A methionine on a helix of the polyketide cyclase from Pseudomonas taetrolens sits in the middle of the site targeted here, among loop tryptophans and charged side chains. Our starting point is a helical minibinder of 93 residues. All structures and binding effects below are inferred by computation, not observed.

Target sequence: MSTEQTASAETHDLIISRVLNASRAALWQAWSEPERLREWWCPKPWTTEVLAFDLQPGGAFHTLMSGPDGQTSDNPGSFLHVIPQSCLVVTSMLTAGWRPATPWLGFTAIITMTDEGTGCRYDVKVMHPDDATRERHEKMGFFEGWNCVIDQLEAFASKPR

Starting binder: MSERERRFEEAREEVRRILSKKREAGKLNLSDERFEKAVDDVADLLLIMLEENPDKPAEEFFPYFAMMGVMLGSPNSGLVLEEIFRALARRLR

Predicted structure:
């Protein structure tokens, strides 16, 4: 019951649902403060630099990930919906100010946080424009990578201040 | 067998060759089952990248190599994906 993963060809979605051992407020803080987000956002030993972070609909969500041997991953994008401690919608298909983007692997992610017991149910639904894009994302290691990051988020958010 | 099927099999052979060498050298820690799945998935993904982007250099795909590295058991394995991409580009272009 605490972990569920689903791939759907009919809706072109990849879904993770987990109960995390951290409060909803702590998870939101880890997301909403870029100096905190950089600590968990990408699988170690990759590091994250937050190039732009404007937490509002149409605001920039732009990260640069750097690998241990000088590899870089530039990830421009934006927020579409923000409900504090409850819901975030982010996309790679628009950049700040609703500017269209054409990433090779385009997606929109809905992230929700709901109190459950002493923890928080953390749901991720990643939607794709077609099934071919969804399949590519899964084959690239979507579940492995996002679960790795969710583990890091949980560890970060569960620590005492 | 179609030309696309032939290119896929050639890509699979090259991917298997490189991943096998890396695993024998201790640079990949994959079970046999995960190894076979990785060979197929990497071959398919890299072939699609090459076919859809015939003139793009490996550097344009670093974001995707980073994610695929996690699939190979470590984010550090992105360098392996870059090596395979360059090998396939030389062979199939």
């Amino acid at each position: 019951m605490s972990t569920e993963q689903t791939a759907s060809a009919e809706t072109h979605d990849l879904i993770i649902s987990r109960v995390l051992n951290a409060s909803r407020a702590a998870l939101w803080q880890a997301w909403s403060e870029p100096e905190r987000l950089r600590e968990w956002w990408c699988p170690k030993p990759w590091t994250t630099e937050v190039l732009a972070f404007d937490l509002q609909p149409g605001g920039a969500f732009h990260t640069l990930m750097s690998g241990p041997d000088g590899q870089t991953s530039d990830n421009p994008g934006s927020f579409l919906h923000v409900i504090p401690q409850s819901c975030l919608v982010v996309t790679s298909m628009l950049t700040a100010g609703w500017r269209p983007a054409t990433p090779w692997l385009g997606f929109t992610a809905i992230i929700t946080m709901t109190d459950e017991g002493t923890g928080c149910r953390y749901d991720v639904k990643v939607m794709h424009p077609d099934d071919a894009t969804r399949e590519r994302h899964e084959k690239m290691g979507f579940f492995e990578g996002w679960n790795c990051v969710i583990d890091q988020l949980e560890a970060f958010a569960s620590k005492p201040r | 067998m179609s030309e696309r099927e032939r290119r896929f099999e050639e890509a699979r052979e090259e991917v298997r060759r490189i991943l096998s060498k890396k695993r024998e050298a201790g640079k990949l820690n994959l079970s046999d089952e995960r190894f076979e799945k990785a060979v197929d998935d990497v071959a398919d993904l890299l072939l699609i990248m090459l076919e859809e982007n015939p003139d793009k250099p490996a550097e344009e795909f670093f974001p995707y190599f980073a994610m695929m590295g996690v699939m190979l058991g470590s984010p550090n394995s992105g360098l392996v994906l870059e090596e395979i991409f360059r090998a396939l580009a030389r062979r199939l272009r």

That methionine is the target's M140. Binder helix 2 lies against it and nearby R136, K139 and W104, helix 3 crosses the middle of the site, and helix 4 reaches the target loops carrying P45, W46 and D69. Every swap is in the binder, and each mutant is compared with the reference, the best design so far.

How does predicted affinity change with D to E at position 41 and M to F at position 67? It falls. In the reference, D41 only grazes target K139, while M67 on helix 3 rests against target H137 and M140. The mutant cannot be placed reliably. A rigid ring may fit less well than flexible methionine, but either swap could be responsible.

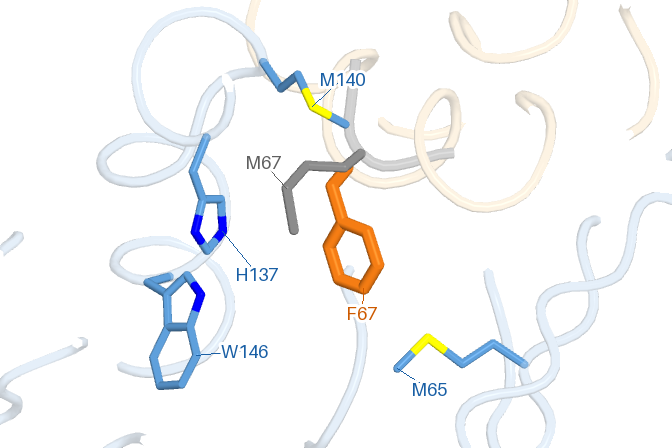
M to F at position 67, with the old side chain gray, the new one orange, and target M65, H137, M140 and W146 blue. Throughout, dashed lines are the polar contacts of just the one model drawn; the text counts only contacts that most of the models share.

Would M to E at position 68 hurt the binder's grip? Yes, it is predicted to weaken binding. Binder M68 packs against target M140, and their backbones share a hydrogen bond. With glutamate, no dependable binding mode emerges, probably because a charge is costly to bury against a greasy neighbor.

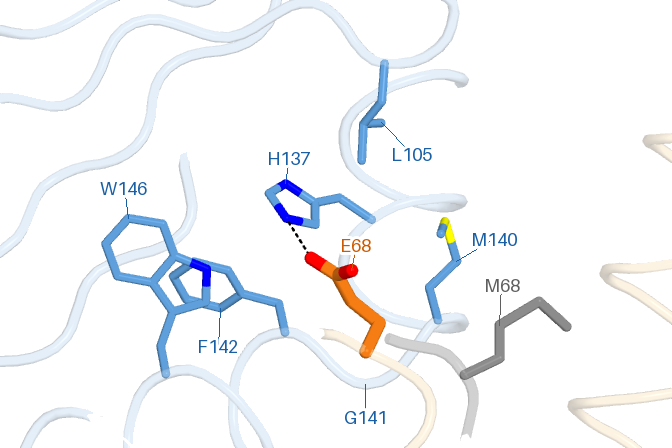
M to E at position 68, with target L105, H137, M140 and F142.

Good or bad for binding: L to V at position 45 with L to K at position 79? Very good, by prediction. On helix 2, the smaller valine lets go of target R136 but keeps K139 and M140. On helix 4, lysine leaves target Q71 and stays against D69, where a positive charge plausibly suits better than leucine. Binder M67 also picks up target F142. The credit cannot be divided, and both swaps enter the reference.

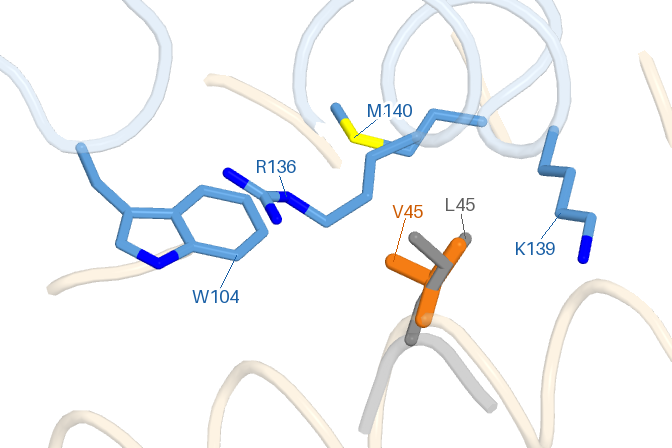
L to V at position 45, with target W104, R136, K139 and M140.

Is N to H at position 76 a gain-of-affinity swap? No, predicted affinity is about unchanged. The binder's asparagine leans on target P45, whereas histidine lies against target D69 and hydrogen-bonds to it. One contact seems to pay for the other, and the reference keeps N76.

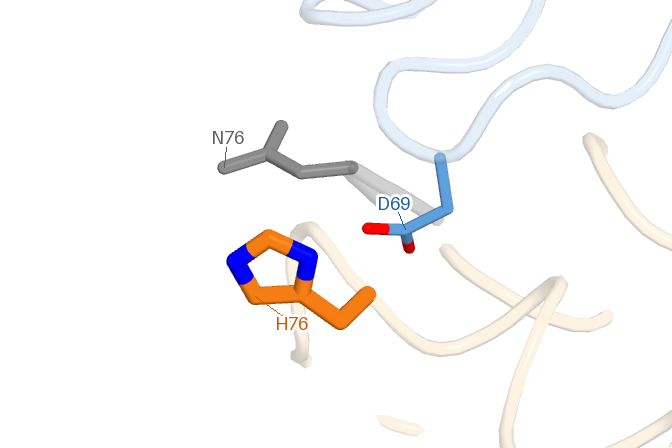
N to H at position 76 near target D69, with the old binder laid onto the new pose.

How does a mutant with P to K at position 75 and E to K at position 82 bind compared with the reference? Far more weakly, in the model. Binder P75 brushes target K44, P45 and W46, and its replacement brushes P45 and P68. Position 82 loses a faint touch on target Q71, and binder M67 loses target F142. These small changes hardly explain the drop, though proline's rigidity may help shape helix 4.

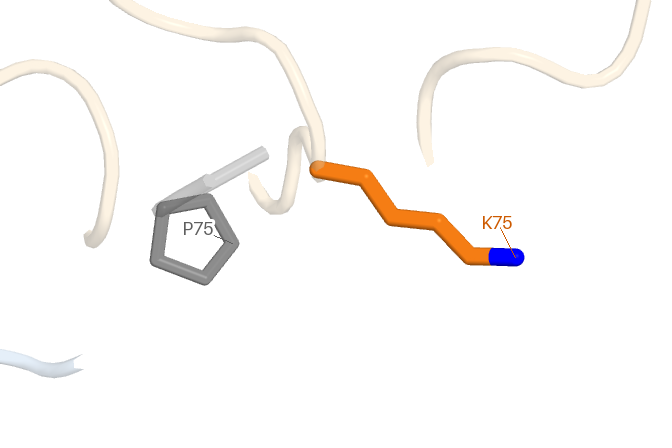
P to K at position 75, with the old binder laid onto the new pose and no target residue near enough to draw.

What happens to predicted affinity with E to I at position 59 and A to S at position 66? It falls sharply, and the mutant's placement is uncertain. Both sit on helix 3, where E59 has no lasting target contact and A66 meets target W46. A polar hydroxyl may suit that tryptophan poorly, although exchanging a charge for greasy isoleucine could also do harm.

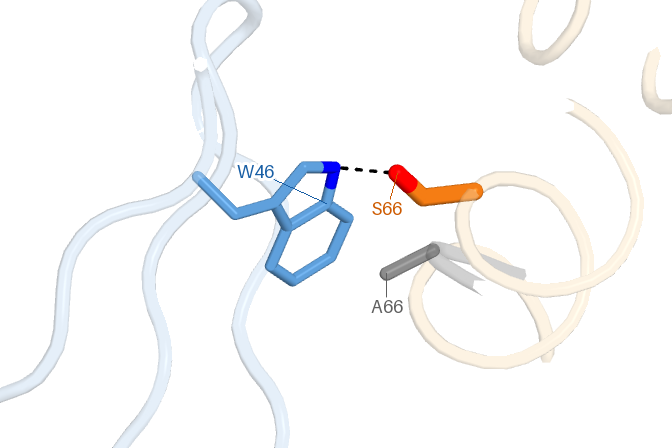
A to S at position 66, with target W46.

Would G to T at position 78 hurt the binder's grip? No, it is expected to improve it. The glycine on helix 4 scarcely reaches target Q71. Threonine packs against both Q71 and target W46 and hydrogen-bonds to the latter, while binder E82 gains a hydrogen bond to Q71. A small polar side chain appears to fill vacant space, and T78 joins the reference.

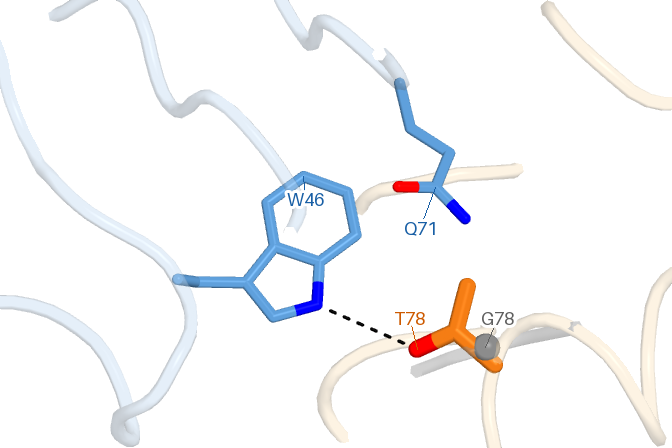
G to T at position 78, with target W46 and Q71.

Good or bad for binding: M to F at position 67 with M to Y at position 68? The prediction is very bad. Phenylalanine leaves target H137, M140 and G141 for P43, M65, G145 and V149. Tyrosine occupies the vacated patch and hydrogen-bonds to H137, but the backbone bond to M140 disappears. Binder P63 gains contacts with target T72 and S73, while binder F62 and T78 lose target Q71, and Y64 loses target L105. The rings seem to force a poorer seating.

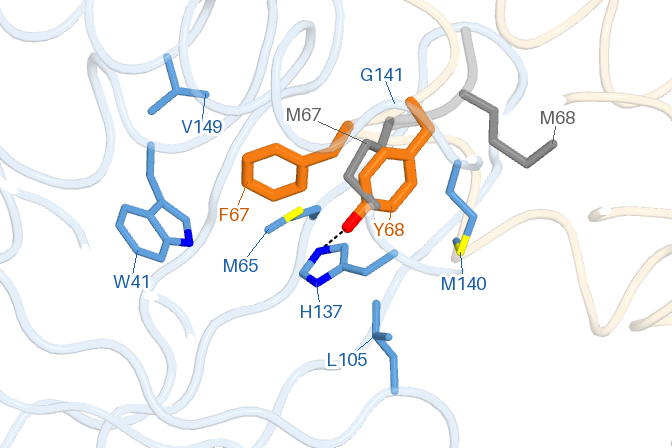
M to F at position 67 and M to Y at position 68, with target M65, H137, M140, G141 and V149.

Does E to P at position 52 with F to N at position 62 gain affinity? No, predicted affinity drops steeply, with no trustworthy complex. In the reference, binder E52 hydrogen-bonds to target W104 and forms a salt bridge with R136, while binder F62 lies against target W46 and Q71. Proline cannot make glutamate's bonds and may bend helix 2, but this pair alone cannot assign blame.

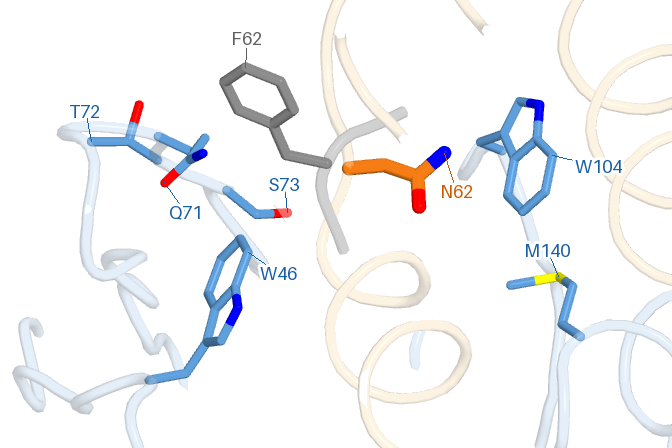
F to N at position 62, with target W46, Q71, T72 and S73.

How does binding compare with the reference after V to K at position 45 and F to Y at position 62? It is predicted to be much weaker, and the binder finds no convincing position. Lysine puts a positive charge where valine met target K139 and M140, close to R136, so repulsion is plausible. Tyrosine's added hydroxyl might also crowd target W46 or Q71.

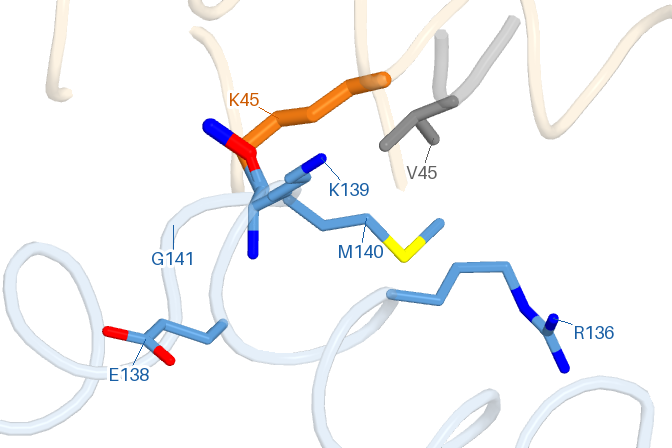
V to K at position 45, with target R136, K139 and M140.

How does predicted affinity respond to Y to W at position 64 and M to Y at position 67? It falls a long way. Tryptophan keeps target W104 and M140 but loses L105. Tyrosine at 67 abandons target H137, M140 and G141 for P43, G145 and W146, much as phenylalanine did. Binder E52 also loses its hydrogen bond to target W104. Extra bulk may disturb the fit of helix 3.

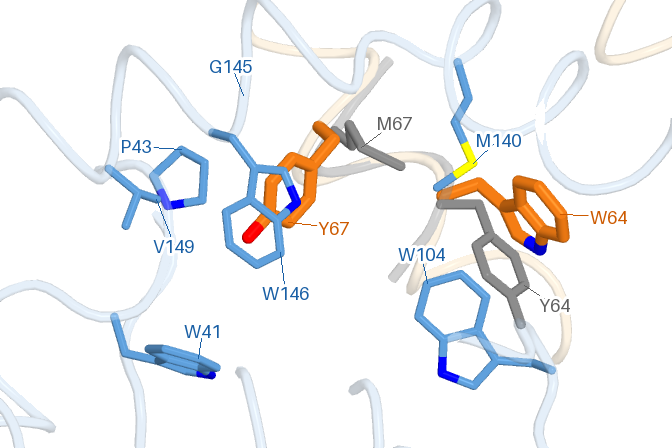
Y to W at position 64 and M to Y at position 67, with target P43, W104, M140, G145 and W146.

Would E to L at position 52 with F to V at position 62 hurt the binder's grip? Yes, severely, according to the prediction, which leaves the binding mode unresolved. Leucine suits a helix but cannot replace glutamate's bonds to target W104 and R136. Valine offers target W46 and Q71 less surface than phenylalanine. Either loss could matter.

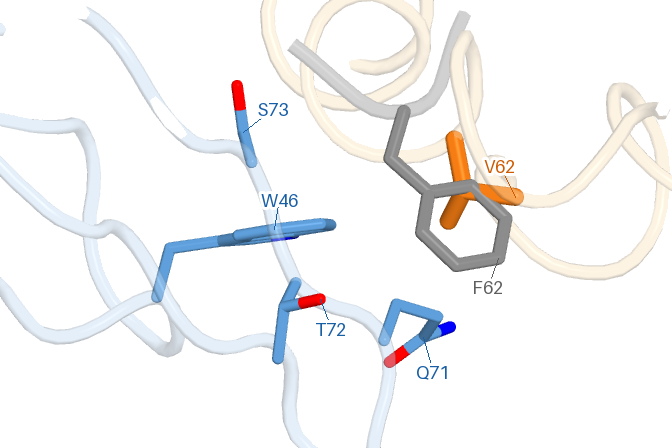
F to V at position 62, with target W46, Q71, T72 and S73.

Good or bad for binding: F to N at position 62 with A to L at position 66? Good, as modelled. Asparagine gives up target W46 and Q71 and hydrogen-bonds to the backbone of T72. One helical turn away, leucine extends alanine's contact with target W46 to P43 and M65, perhaps taking over the ring's packing role. Binder T78 and E82 lose their contacts with target Q71, yet both swaps are carried forward. N62 is therefore acceptable in this company, and its earlier setback may reflect P52 or the absence of L66.

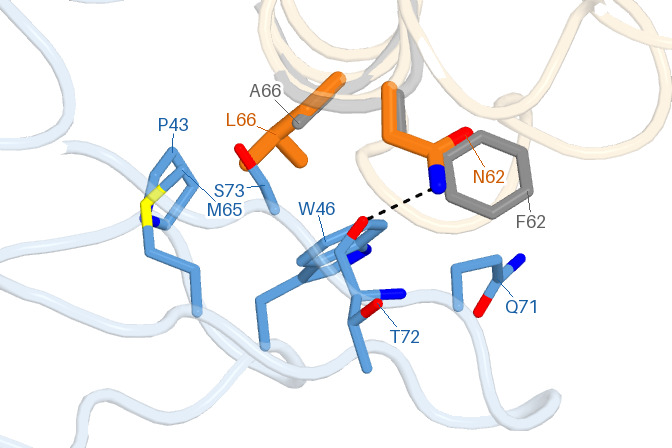
F to N at position 62 and A to L at position 66, with target P43, W46, M65 and T72.

Is P to A at position 63 with M to L at position 71 a gain in affinity? No, predicted affinity roughly holds steady. Proline rests on target S73, whereas alanine only skims M65, S73 and N75. Leucine keeps target G141 and E144 but loses M140, and binder N76 slips off target P45. These contacts seem dispensable here, and the reference stands.

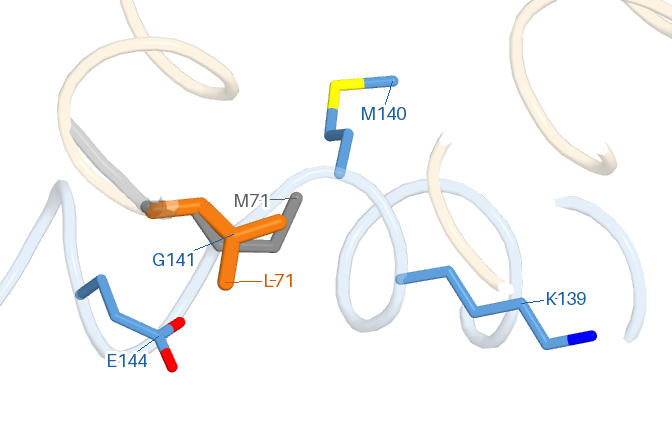
M to L at position 71, with target K139, M140, G141 and E144.

How does a mutant with P to S at position 75 and E to A at position 82 bind beside the reference? Far more weakly, by prediction. Binder P75 now nestles against target P43, K44 and P45, and E82 grazes target Q71; neither replacement holds a contact. Binder V45 gains target R136, but M49 and the E52 hydrogen bond both lose target W104, and M67 loses target F142. Such distant effects suggest that the whole binder shifts.

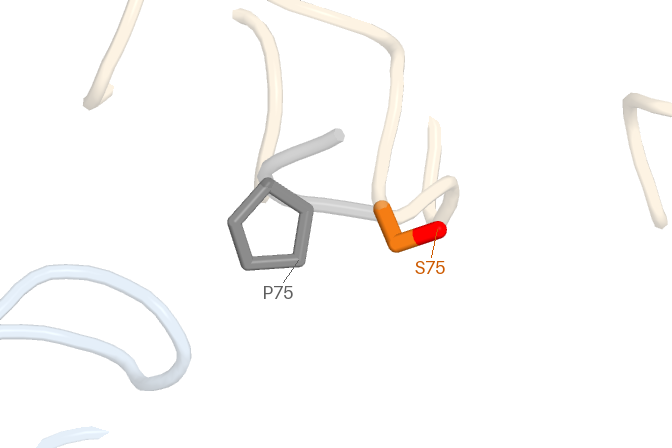
P to S at position 75, with the old binder laid onto the new pose and no target residue within drawing range.

What change in predicted affinity follows V to S at position 70 and K to R at position 79? A large fall. Valine sits against target P43, E144 and G145, which serine hardly reaches. Arginine adds a salt bridge to target D69, and binder N62 gains target S73. However, binder E52 loses its bridge to target R136, M71 loses target M140, and P75 loses target P43. Lost nonpolar packing may outweigh the new charge pair, though neither swap is tested alone.

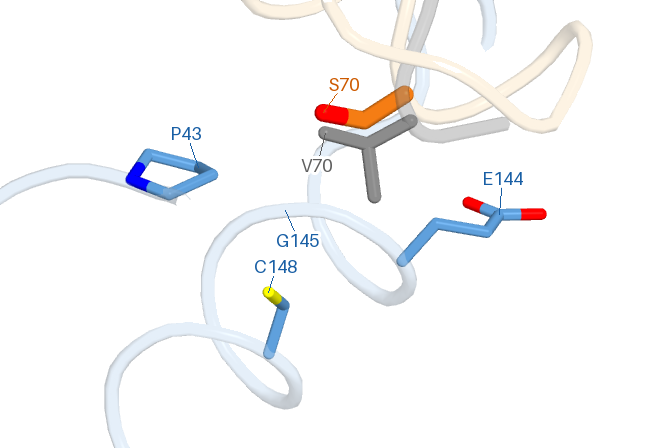
V to S at position 70, with target P43, E144, G145 and C148.

The best design overall carries V45, N62, L66, T78 and K79. Its interface is modelled with confidence, and it is predicted to bind far better than the start.

Final binder: MSERERRFEEAREEVRRILSKKREAGKLNLSDERFEKAVDDVADVLLIMLEENPDKPAEEFNPYFLMMGVMLGSPNSTKVLEEIFRALARRLR

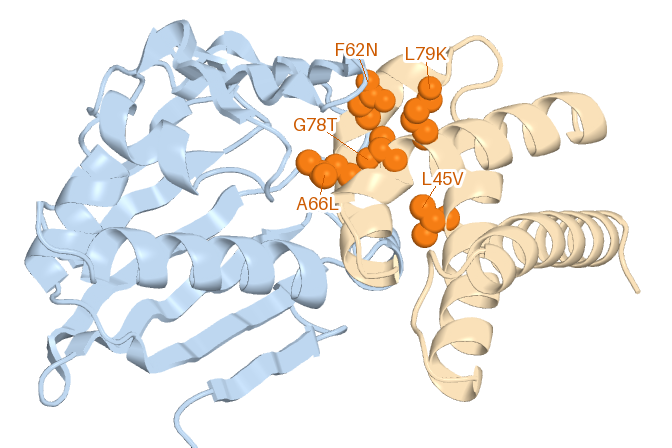
The whole final complex, with the target pale blue, the binder pale orange, and side chains that differ from the start as orange spheres.

For this target, the predictions favor a nonpolar center on binder helix 3: Y64 against target W104, L105 and M140, flexible methionines at 67 and 68 around M140, valine at 70 against P43 and G145, and leucine at 66 against W46, paired with asparagine at 62. On helix 2, they favor valine at 45 and keeping the acids, D44 for target K139 and E52 for R136 and W104. On helix 4, they favor proline at 75, threonine at 78 against target W46, and lysine at 79 beside D69. Binder positions 63, 71 and 76 show some latitude.

The predictions argue against glutamate at binder position 68. Less certainly, since these swaps come in pairs, they disfavor rings at 67, lysine at 45, serine at 66 or 70, and replacing E52 or the P75 and E82 pair.